# Minibinder design against a Marivita BLUF domain-containing protein

The target is a BLUF domain-containing protein from Marivita.

Target sequence: MPTTEMLHQIVYVSKPTRSMALSEVRELLIKAQINNHFKDVTGMLLFDGDTFLQVLEGPEDTVMTLFEKIERDPRHTQFTSLVQRKIPQRDFGDWSMGLAHIESKHMRSLPGLMDIQSARSMLSKSGAAESLVSLIKFRYGDSDKDAEVA

Starting binder: MKKLKIKLKKIEGNIVEIDTPKAKFDGEFVYDDGTNPLNPEPPQPLIVDKYNGYDSIKKFTKEDSEQILEKAKKEYPEIFEKFKKLQ

Here is the predicted structure of the unmutated complex.
């Protein structure tokens, strides 16, 4: 029985410890999609060649456990949690974990992400996290698997 | 939990035709070695749709996937012997 209250949503950014081709990221994503599906976790992955931004959402215990494992994983660095909040319904619930390969300027243009150092403070303000997630959903939330977006 | 009707037919190597009421596809059994920063999990075998990746898999519950893996381990144990050496 999942919790009857709310789902948990996390947004984080990080950098892989080594250069990764898009094909390598796609292979990692397929395995993540399968594991997340069976754990009732949904979300979205943005990759600009240097930085991952991932949205994770699902049952609180499941999402928090996964987040802690991701945060401790030594294969990425500069891990920064931007958003941790409860949500009444999923933003990406009809999705497998999607992948959007985007340009760095479009990553930085997302609300609160112009300066990663101050992003958490800015995104903690009323409505800012919702605005960020809504824009990601609007731009990249297509049901198509691998959208390249300008 | 209701048992899933599963028919398996080995095609080649680690690829097996998986035929169930929910989906029929060529399944590739792969090993997730737990080195995925996007989703760190204990090492485990996974089922991938050879041609469509995740799309056929999303039709199954966790219990369905476990039943398919269990039946494949019984009928084609040679596929999984390599994975035991990786554990």
């Amino acid at each position: 029985m999942p919790t009857t209250e709310m789902l948990h949503q996390i947004v984080y950014v990080s950098k892989p410890t080594r250069s990764m081709a898009l094909s390598e990221v796609r292979e990692l994503l397929i395995k993540a999609q399968i594991n997340n599906h069976f754990k009732d976790v949904t979300g979205m992955l943005l990759f600009d060649g240097d930085t991952f931004l991932q949205v994770l959402e699902g049952p609180e215990d499941t999402v928090m456990t996964l987040f802690e494992k991701i945060e401790r994983d030594p294969r990425h660095t500069q891990f920064t949690s931007l958003v941790q909040r409860k949500i009444p319904q999923r933003d990406f619930g009809d999705w497998s974990m999607g992948l959007a390969h985007i340009e760095s300027k479009h990553m930085r243009s997302l609300p609160g992400l112009m300066d990663i150092q101050s992003a958490r403070s800015m995104l903690s303000k009323s409505g800012a996290a919702e605005s960020l997630v809504s824009l990601i959903k609007f731009r990249y939330g297509d049901s198509d698997k691998d959208a390249e977006v300008a | 939990m209701k048992k899933l009707k599963i028919k398996l037919k080995k095609i080649e190597g680690n690829i097996v035709e998986i035929d169930t009421p929910k989906a029929k596809f060529d399944g590739e059994f792969v090993y997730d070695d737990g080195t995925n920063p996007l989703n760190p999990e204990p090492p485990q075998p996974l089922i991938v749709d050879k041609y469509n990746g995740y799309d056929s898999i999303k039709k199954f519950t966790k219990e369905d996937s476990e039943q398919i893996l269990e039946k494949a381990k019984k009928e084609y144990p040679e596929i999984f012997e390599k994975f035991k050496k990786l554990q």

All structures and outcomes here are computed predictions, with no binding measurements behind them.

Trial 1. Asp32Tyr, Ile47Val and Ile57Met together score far below the starting design, the first reference. In the reference, strand residue Asp32 lies against target Lys31 and hydrogen-bonds to target Asn35, Ile47 grazes target Ile34, and helical Ile57 rests on target Ile34 and Phe38. The variant has no reliable pose. Losing an acid beside a lysine could matter, but the changes cannot be separated.

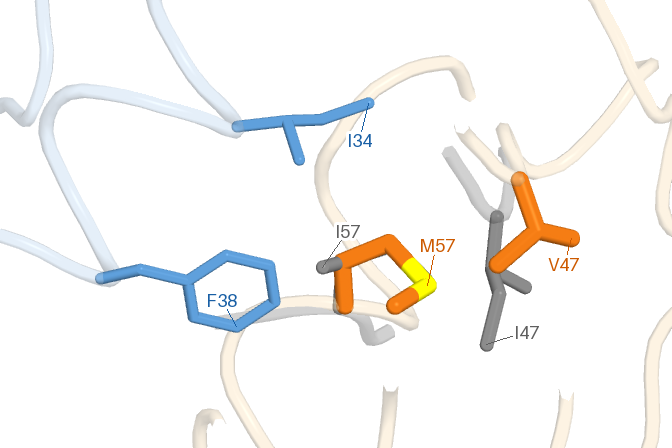
Ile57Met and Ile47Val near target Ile34 and Phe38, with old side chains gray, new ones orange and target residues blue. These views use one predicted model apiece and draw its polar contacts as dashes; a bond that most other predictions lack is treated as absent in the text.

Trial 2. Asn39Lys, Tyr54Glu and Asp55Glu bring a large predicted loss. Two well-connected loop residues are replaced: Asn39 hydrogen-bonds to target Asn35 and Asn36, and Tyr54 covers target Gln33, Ile34, His37 and Ser96. Asp55 has no stable contact. The variant cannot be placed with confidence, plausibly because charged side chains suit neither the amide pairing nor the surface under the ring.

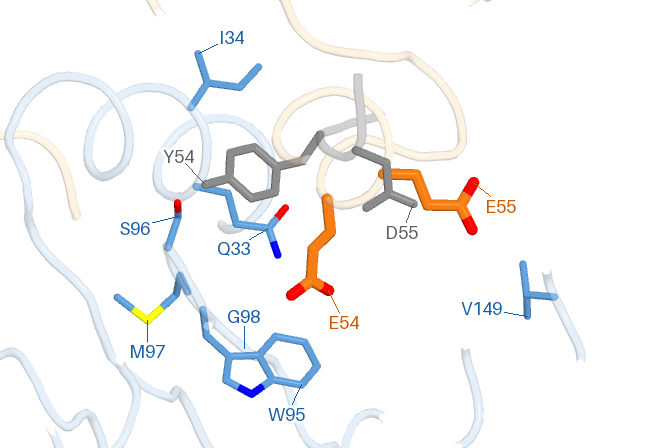
Tyr54Glu and Asp55Glu, with target Gln33, Ile34 and Ser96 among the residues drawn.

Trial 3. With Asn39His, Gln44Phe and Tyr54Leu, predicted affinity is lower. His39 reaches target Lys39 and Leu66 but gives up the hydrogen bonds to target Asn35 and Asn36. On its strand, Phe44 touches target Asn35 without the bond that glutamine makes, and Leu54 keeps only target Gln33 of the tyrosine's partners. The added bulk apparently fails to compensate for lost polar pairing and ring coverage.

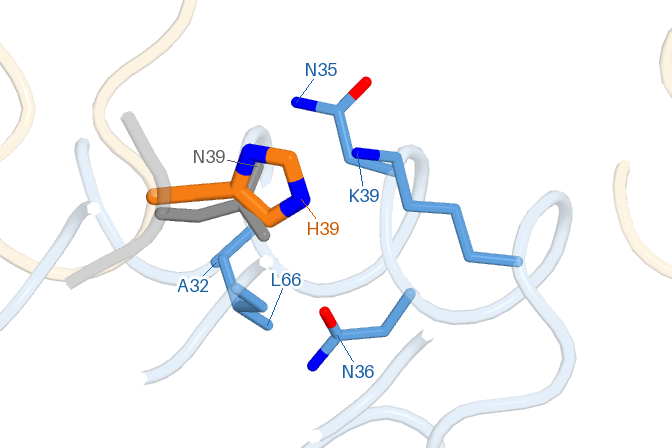
Asn39His among target Ala32, Asn35, Asn36, Lys39 and Leu66.

Trial 4. Asn36Ala and Leu38Tyr, both in the binder's long loop, are expected to hurt. Ala36 touches target Arg75 but loses the asparagine's hydrogen bond to the backbone of target Leu28. Tyr38 bonds to the backbone of target Leu28 and Leu29, while leaving target Leu45 and Phe52, which the leucine contacts. That hydrophobic patch may be better served by an aliphatic side chain.

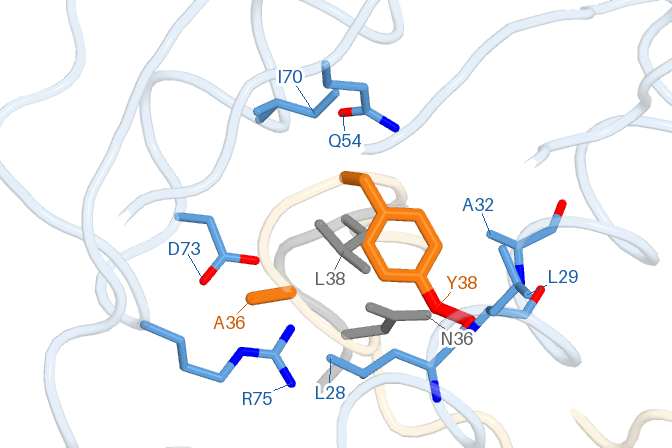
Leu38Tyr and Asn36Ala near target Leu28, Leu29, Ala32, Gln54 and Arg75.

Trial 5. Tyr31Phe with Gly34Ser scores below the reference. Position 31, on a strand, loses its faint contact with target Lys31. In the loop, Gly34 makes a backbone hydrogen bond to target Arg75, whereas Ser34 only brushes target Asp73, and the bond from binder Asn39 to target Asn36 also disappears. Glycine may allow a loop shape that serine disfavors.

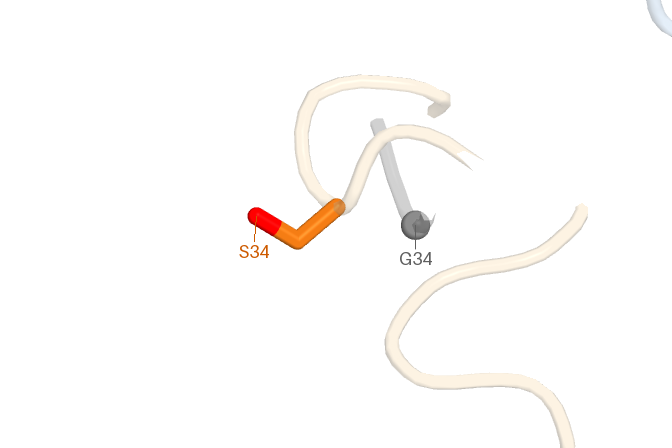
Gly34Ser, with no target residue near enough to draw.

Trial 6. Pro37Leu and Glu41Gln give a predicted gain, and the variant becomes the reference. Leu37 keeps the proline's contacts with target Arg75 and His76 and extends to target Met20. Gln41 stays against target Asn35 and replaces a salt bridge to target Lys39 with a hydrogen bond. Extra hydrophobic contact from the loop is a likely contributor, though neither change is tested alone.

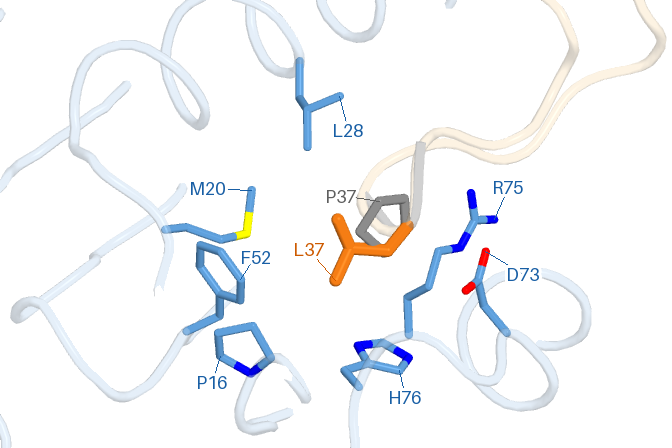
Pro37Leu among target Met20, Leu28, Phe52, Arg75 and His76.

Trial 7. Gly53Ile and Tyr54Phe score far below the reference. Gly53 only skims target Ile30, while the neighboring Tyr54 hydrogen-bonds to target His37 and Ser96. The pair adds a branched side chain to this loop and removes the hydroxyl. With no dependable pose, contacts cannot show which matters.

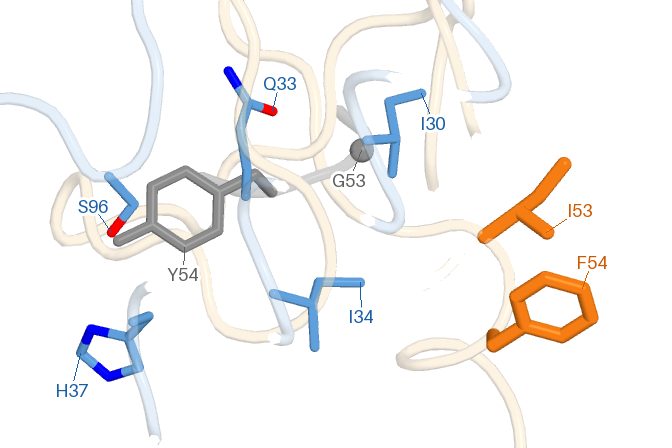
Tyr54Phe and Gly53Ile overlaid on the reference pose, near target Ile30, Gln33, Ile34, His37 and Ser96.

Trial 8. For Pro40Glu with Phe60Met, predicted affinity is much lower, and the binder's placement is uncertain. Pro40 sits on target Lys69 and Ile70, while loop residue Phe60 bonds to target His37 through its backbone, which methionine could also do. Suspicion therefore leans toward replacing a rigid, nonpolar proline with a flexible acid.

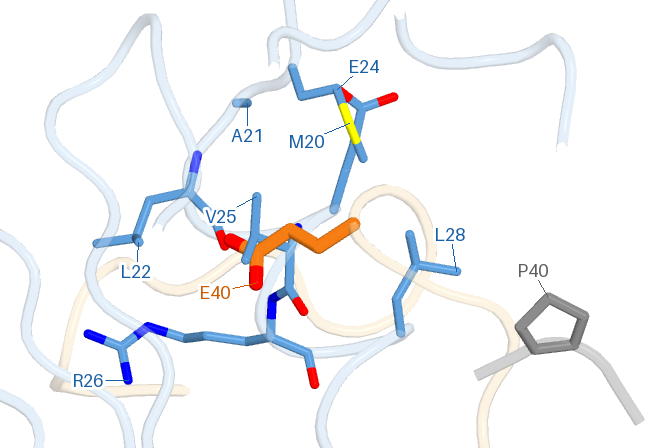
Pro40Glu overlaid on the reference pose, with target Met20, Val25 and Leu28 among the residues drawn.

Trial 9. Asn39Phe, Tyr54Asn and Ser65His are expected to hurt badly. Phenylalanine cannot reproduce Asn39's hydrogen bonds to target Asn35 and Asn36, and asparagine offers much less surface than Tyr54. Histidine enlarges a helix position that lies against target Phe38. Any of these could explain why no convincing pose emerges.

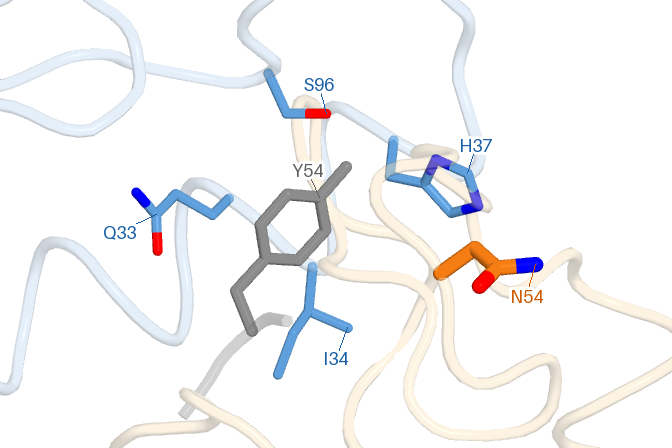
Tyr54Asn overlaid on the reference pose, beside target Gln33, Ile34, His37 and Ser96.

Trial 10. A large predicted loss follows Asn39Glu, Lys58Leu and Lys62Ser, again without a reliable pose. In the reference, Lys58 makes a backbone hydrogen bond to target His37, and Lys62 leans on target Phe38. Glutamate lacks Asn39's hydrogen-bond donor, and both helix lysines lose their charge. Every replacement of Asn39 so far accompanies a loss, though always alongside other changes.

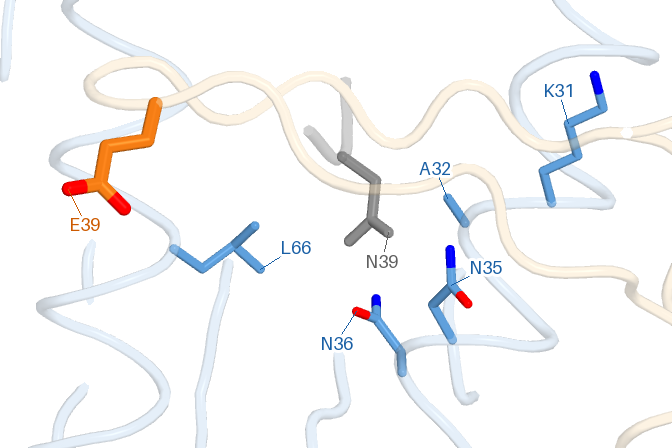
Asn39Glu overlaid on the reference pose, near target Ala32, Asn35, Asn36 and Leu66.

Trial 11. Thr35Ser, Leu38Val and Tyr54Phe score above the reference and are carried forward. Ser35 keeps the backbone bond to target Arg75. Val38 still contacts target Leu45 and Phe52 and adds a backbone bond to target Gln54, while binder Leu37 gains one to target His76. The smaller side chains may let the loop settle closer.

Phe54 covers the same target residues as tyrosine without its hydrogen bonds, so the hydroxyl appears dispensable. This points to Gly53Ile in trial 7, although the surrounding sequence differs.

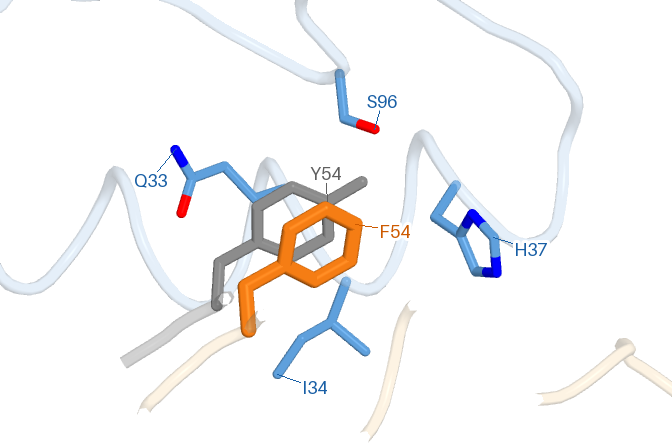
Tyr54Phe against target Gln33, Ile34, His37 and Ser96.

Trial 12. Gly34Tyr and Ser35Gln fall far below the reference in score, and the model finds no trustworthy pose. Both positions lie by target Arg75, which Gly34 grazes and Ser35 engages through its backbone. Larger side chains may crowd or reshape this stretch of loop, consistent with trial 5.

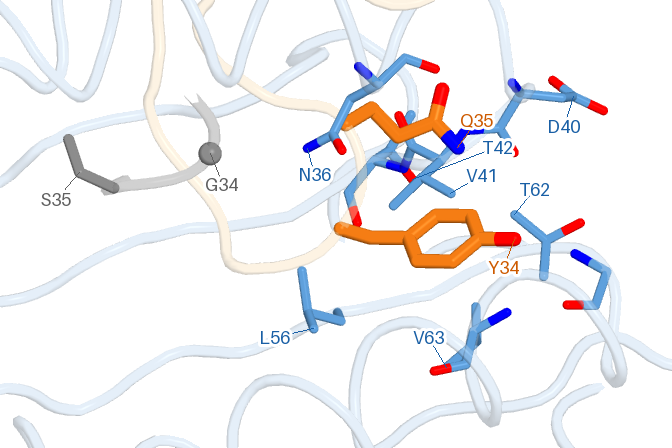
Gly34Tyr and Ser35Gln overlaid on the reference pose, with target Asn36, Asp40 and Val41 among the residues drawn.

Trial 13. Predicted affinity drops sharply with Pro40Glu and Lys58Asn. Pro40 now rests on target Leu66 as well as Lys69 and Ile70, a largely hydrophobic seat that probably suits glutamate poorly. Asparagine could in principle keep Lys58's backbone bond to target His37, but the pose is too uncertain to check.

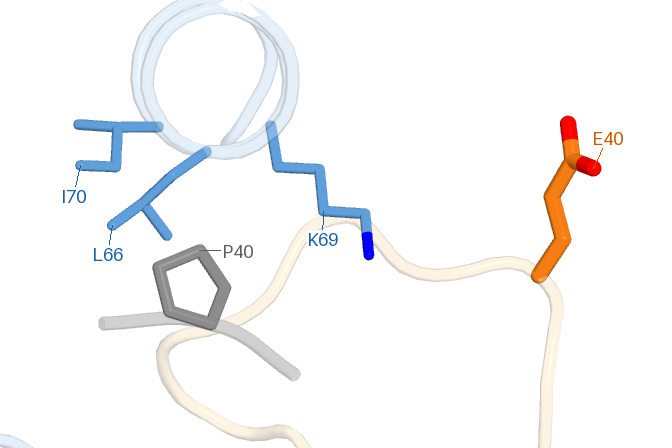
Pro40Glu overlaid on the reference pose, beside target Leu66, Lys69 and Ile70.

Trial 14. Tyr31Gln, Ser35Thr and Ile47Val produce a large predicted loss and no reliable pose. The contacts explain little: Tyr31 and Ile47 scarcely meet target Lys31 and Ile34, and threonine at 35 bonds to target Arg75 in earlier references. The two strand residues might instead support the binder's own fold, as each is also changed in an earlier loss.

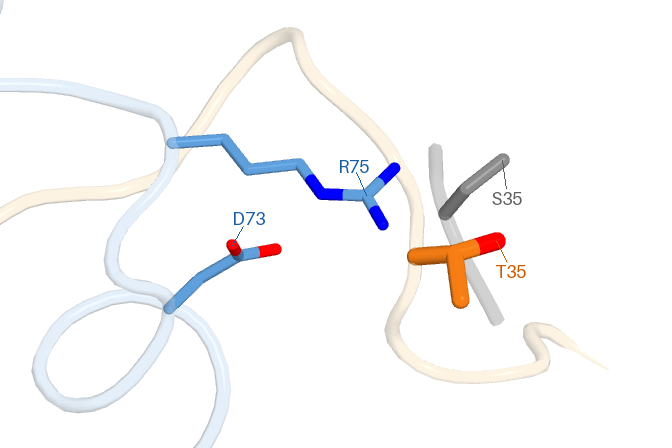
Ser35Thr near target Asp73 and Arg75.

Trial 15. Leu46Phe, Ile57Leu and Lys71Glu are expected to help, and all enter the reference. On its strand, Phe46 spreads from target Lys31 onto Ile34 and Asn35, although binder Asp32 loses its bond to target Asn35. Leu57 keeps target Ile34 but leaves target Phe38, which binder Phe60 now contacts. Helical Glu71 has no stable target contact. The ring's wider coverage of the target helix is a plausible source of the gain.

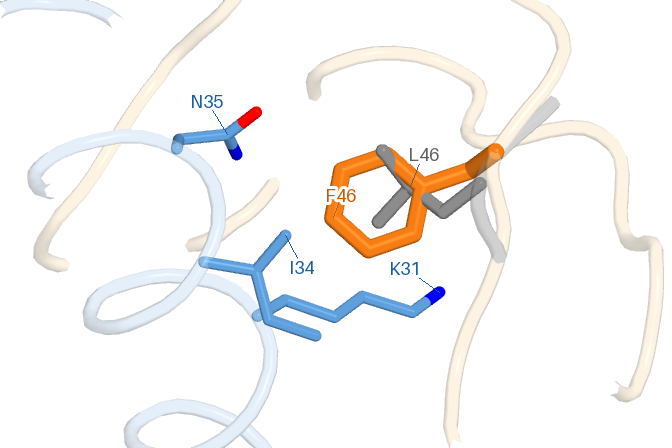
Leu46Phe against target Lys31, Ile34 and Asn35.

Trial 16. With Gly53Arg and Phe60Leu, predicted affinity is higher, making this the new reference. Arg53 forms no lasting target contact, and Leu60 preserves both the backbone bond to target His37 and the contact with target Phe38. The new contacts are elsewhere, between binder Val48 and target Lys31 and between binder Asn52 and target Ile30, so the benefit may be indirect. Position 53 evidently need not be glycine.

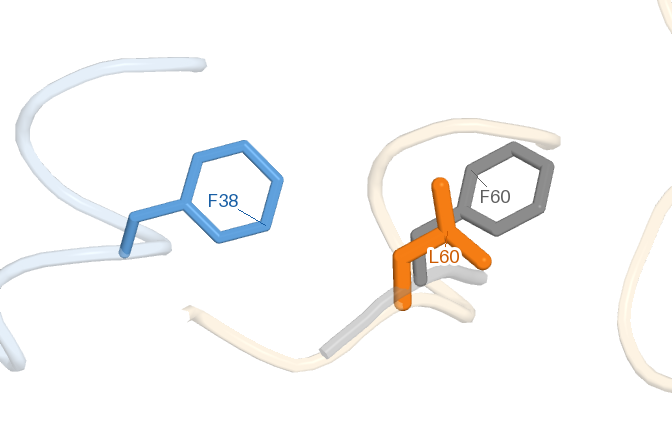
Phe60Leu beside target Phe38.

Trial 17. Asp32Tyr, Pro40Glu and Lys62Trp score far below the reference. They remove Asp32's salt bridge with target Lys31, take the proline off target Leu66, Lys69 and Ile70, and add bulk where Lys62 meets target Phe38. No pose is dependable, and the first two changes each recur from earlier losses, so the tryptophan's effect is unknown.

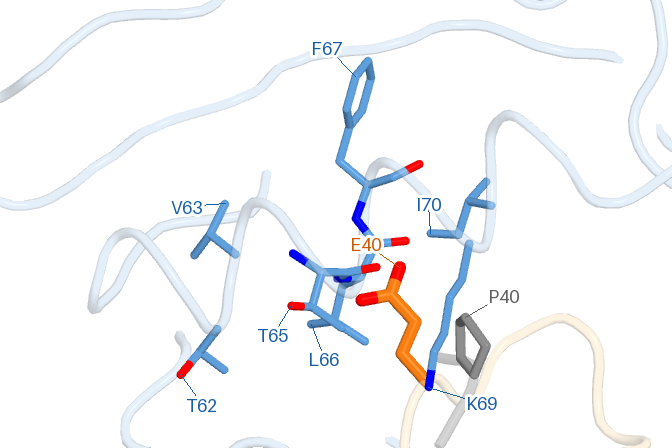
Pro40Glu overlaid on the reference pose, with target Leu66, Lys69 and Ile70 among the residues drawn.

Trial 18. Val38Asp with Pro40Gly is expected to hurt severely and leaves the pose unresolved. Aspartate puts a charge where valine meets target Leu28, Leu45 and Phe52, and burying it there would be costly. Glycine removes the proline's packing surface and probably loosens the loop.

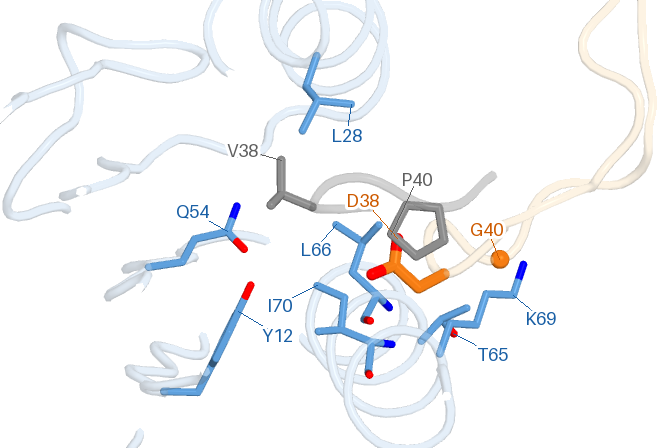
Val38Asp and Pro40Gly overlaid on the reference pose, near target Leu28, Gln54, Leu66, Lys69 and Ile70.

Trial 19. Leu37Ala and Ser65Ile give much lower predicted affinity. Ala37 still touches target Arg75 and His76 but loses target Met20 and Phe52, along with the backbone bond to His76. Nearby, binder Val38 parts from target Leu28 and binder Pro40 from target Leu66. Ile65 contacts target Phe38 just as serine does, so the underfilled space at 37 is the likelier cause.

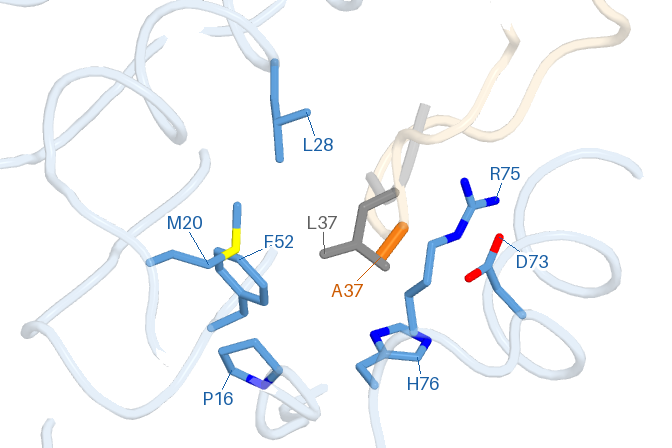
Leu37Ala among target Met20, Leu28, Phe52, Arg75 and His76.

The best design overall comes from trial 16 and combines the changes of trials 6, 11, 15 and 16. It scores far above the start, with a confidently predicted interface.

Final binder: MKKLKIKLKKIEGNIVEIDTPKAKFDGEFVYDDGSNLVNPQPPQPFIVDKYNRFDSLKKLTKEDSEQILEEAKKEYPEIFEKFKKLQ

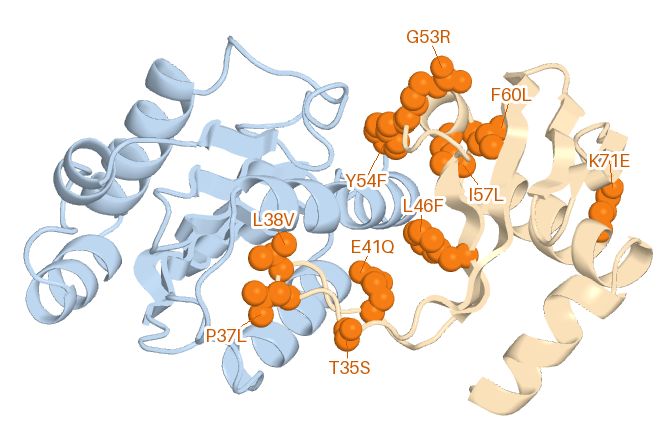
The final complex, with the target pale blue, the binder pale orange and side chains that differ from the start as orange spheres.

The predictions favor a binder whose long loop combines small residues, nonpolar side chains and hydrogen-bonding amides. Gly34 and Ser35 stay small by target Arg75. Leucine at 37 reaches target Met20 and Phe52, valine at 38 meets target Leu28, Leu45 and Phe52, and Pro40 rests on target Leu66, Lys69 and Ile70. Among the amides, binder Asn36 bonds to the backbone of target Leu28, Asn39 to target Asn35 and Asn36, Gln41 to target Lys39, and Gln44 to target Asn35.

Along the target helix from Ile30 to Phe38, the favored design places aromatic rings at binder positions 46 and 54 and leucines at 57 and 60. Binder Lys58 and Leu60 make backbone bonds to target His37, while Asp32 and Lys58 form salt bridges with target Lys31 and Asp146, respectively.

The predictions disfavor bulk at binder positions 34 and 35, alanine at 37, charge or tyrosine at 38, a nonaromatic residue at 54, and the tested replacements of Asp32, Asn39 and Pro40. Since every trial combines changes, each of these preferences remains an inference.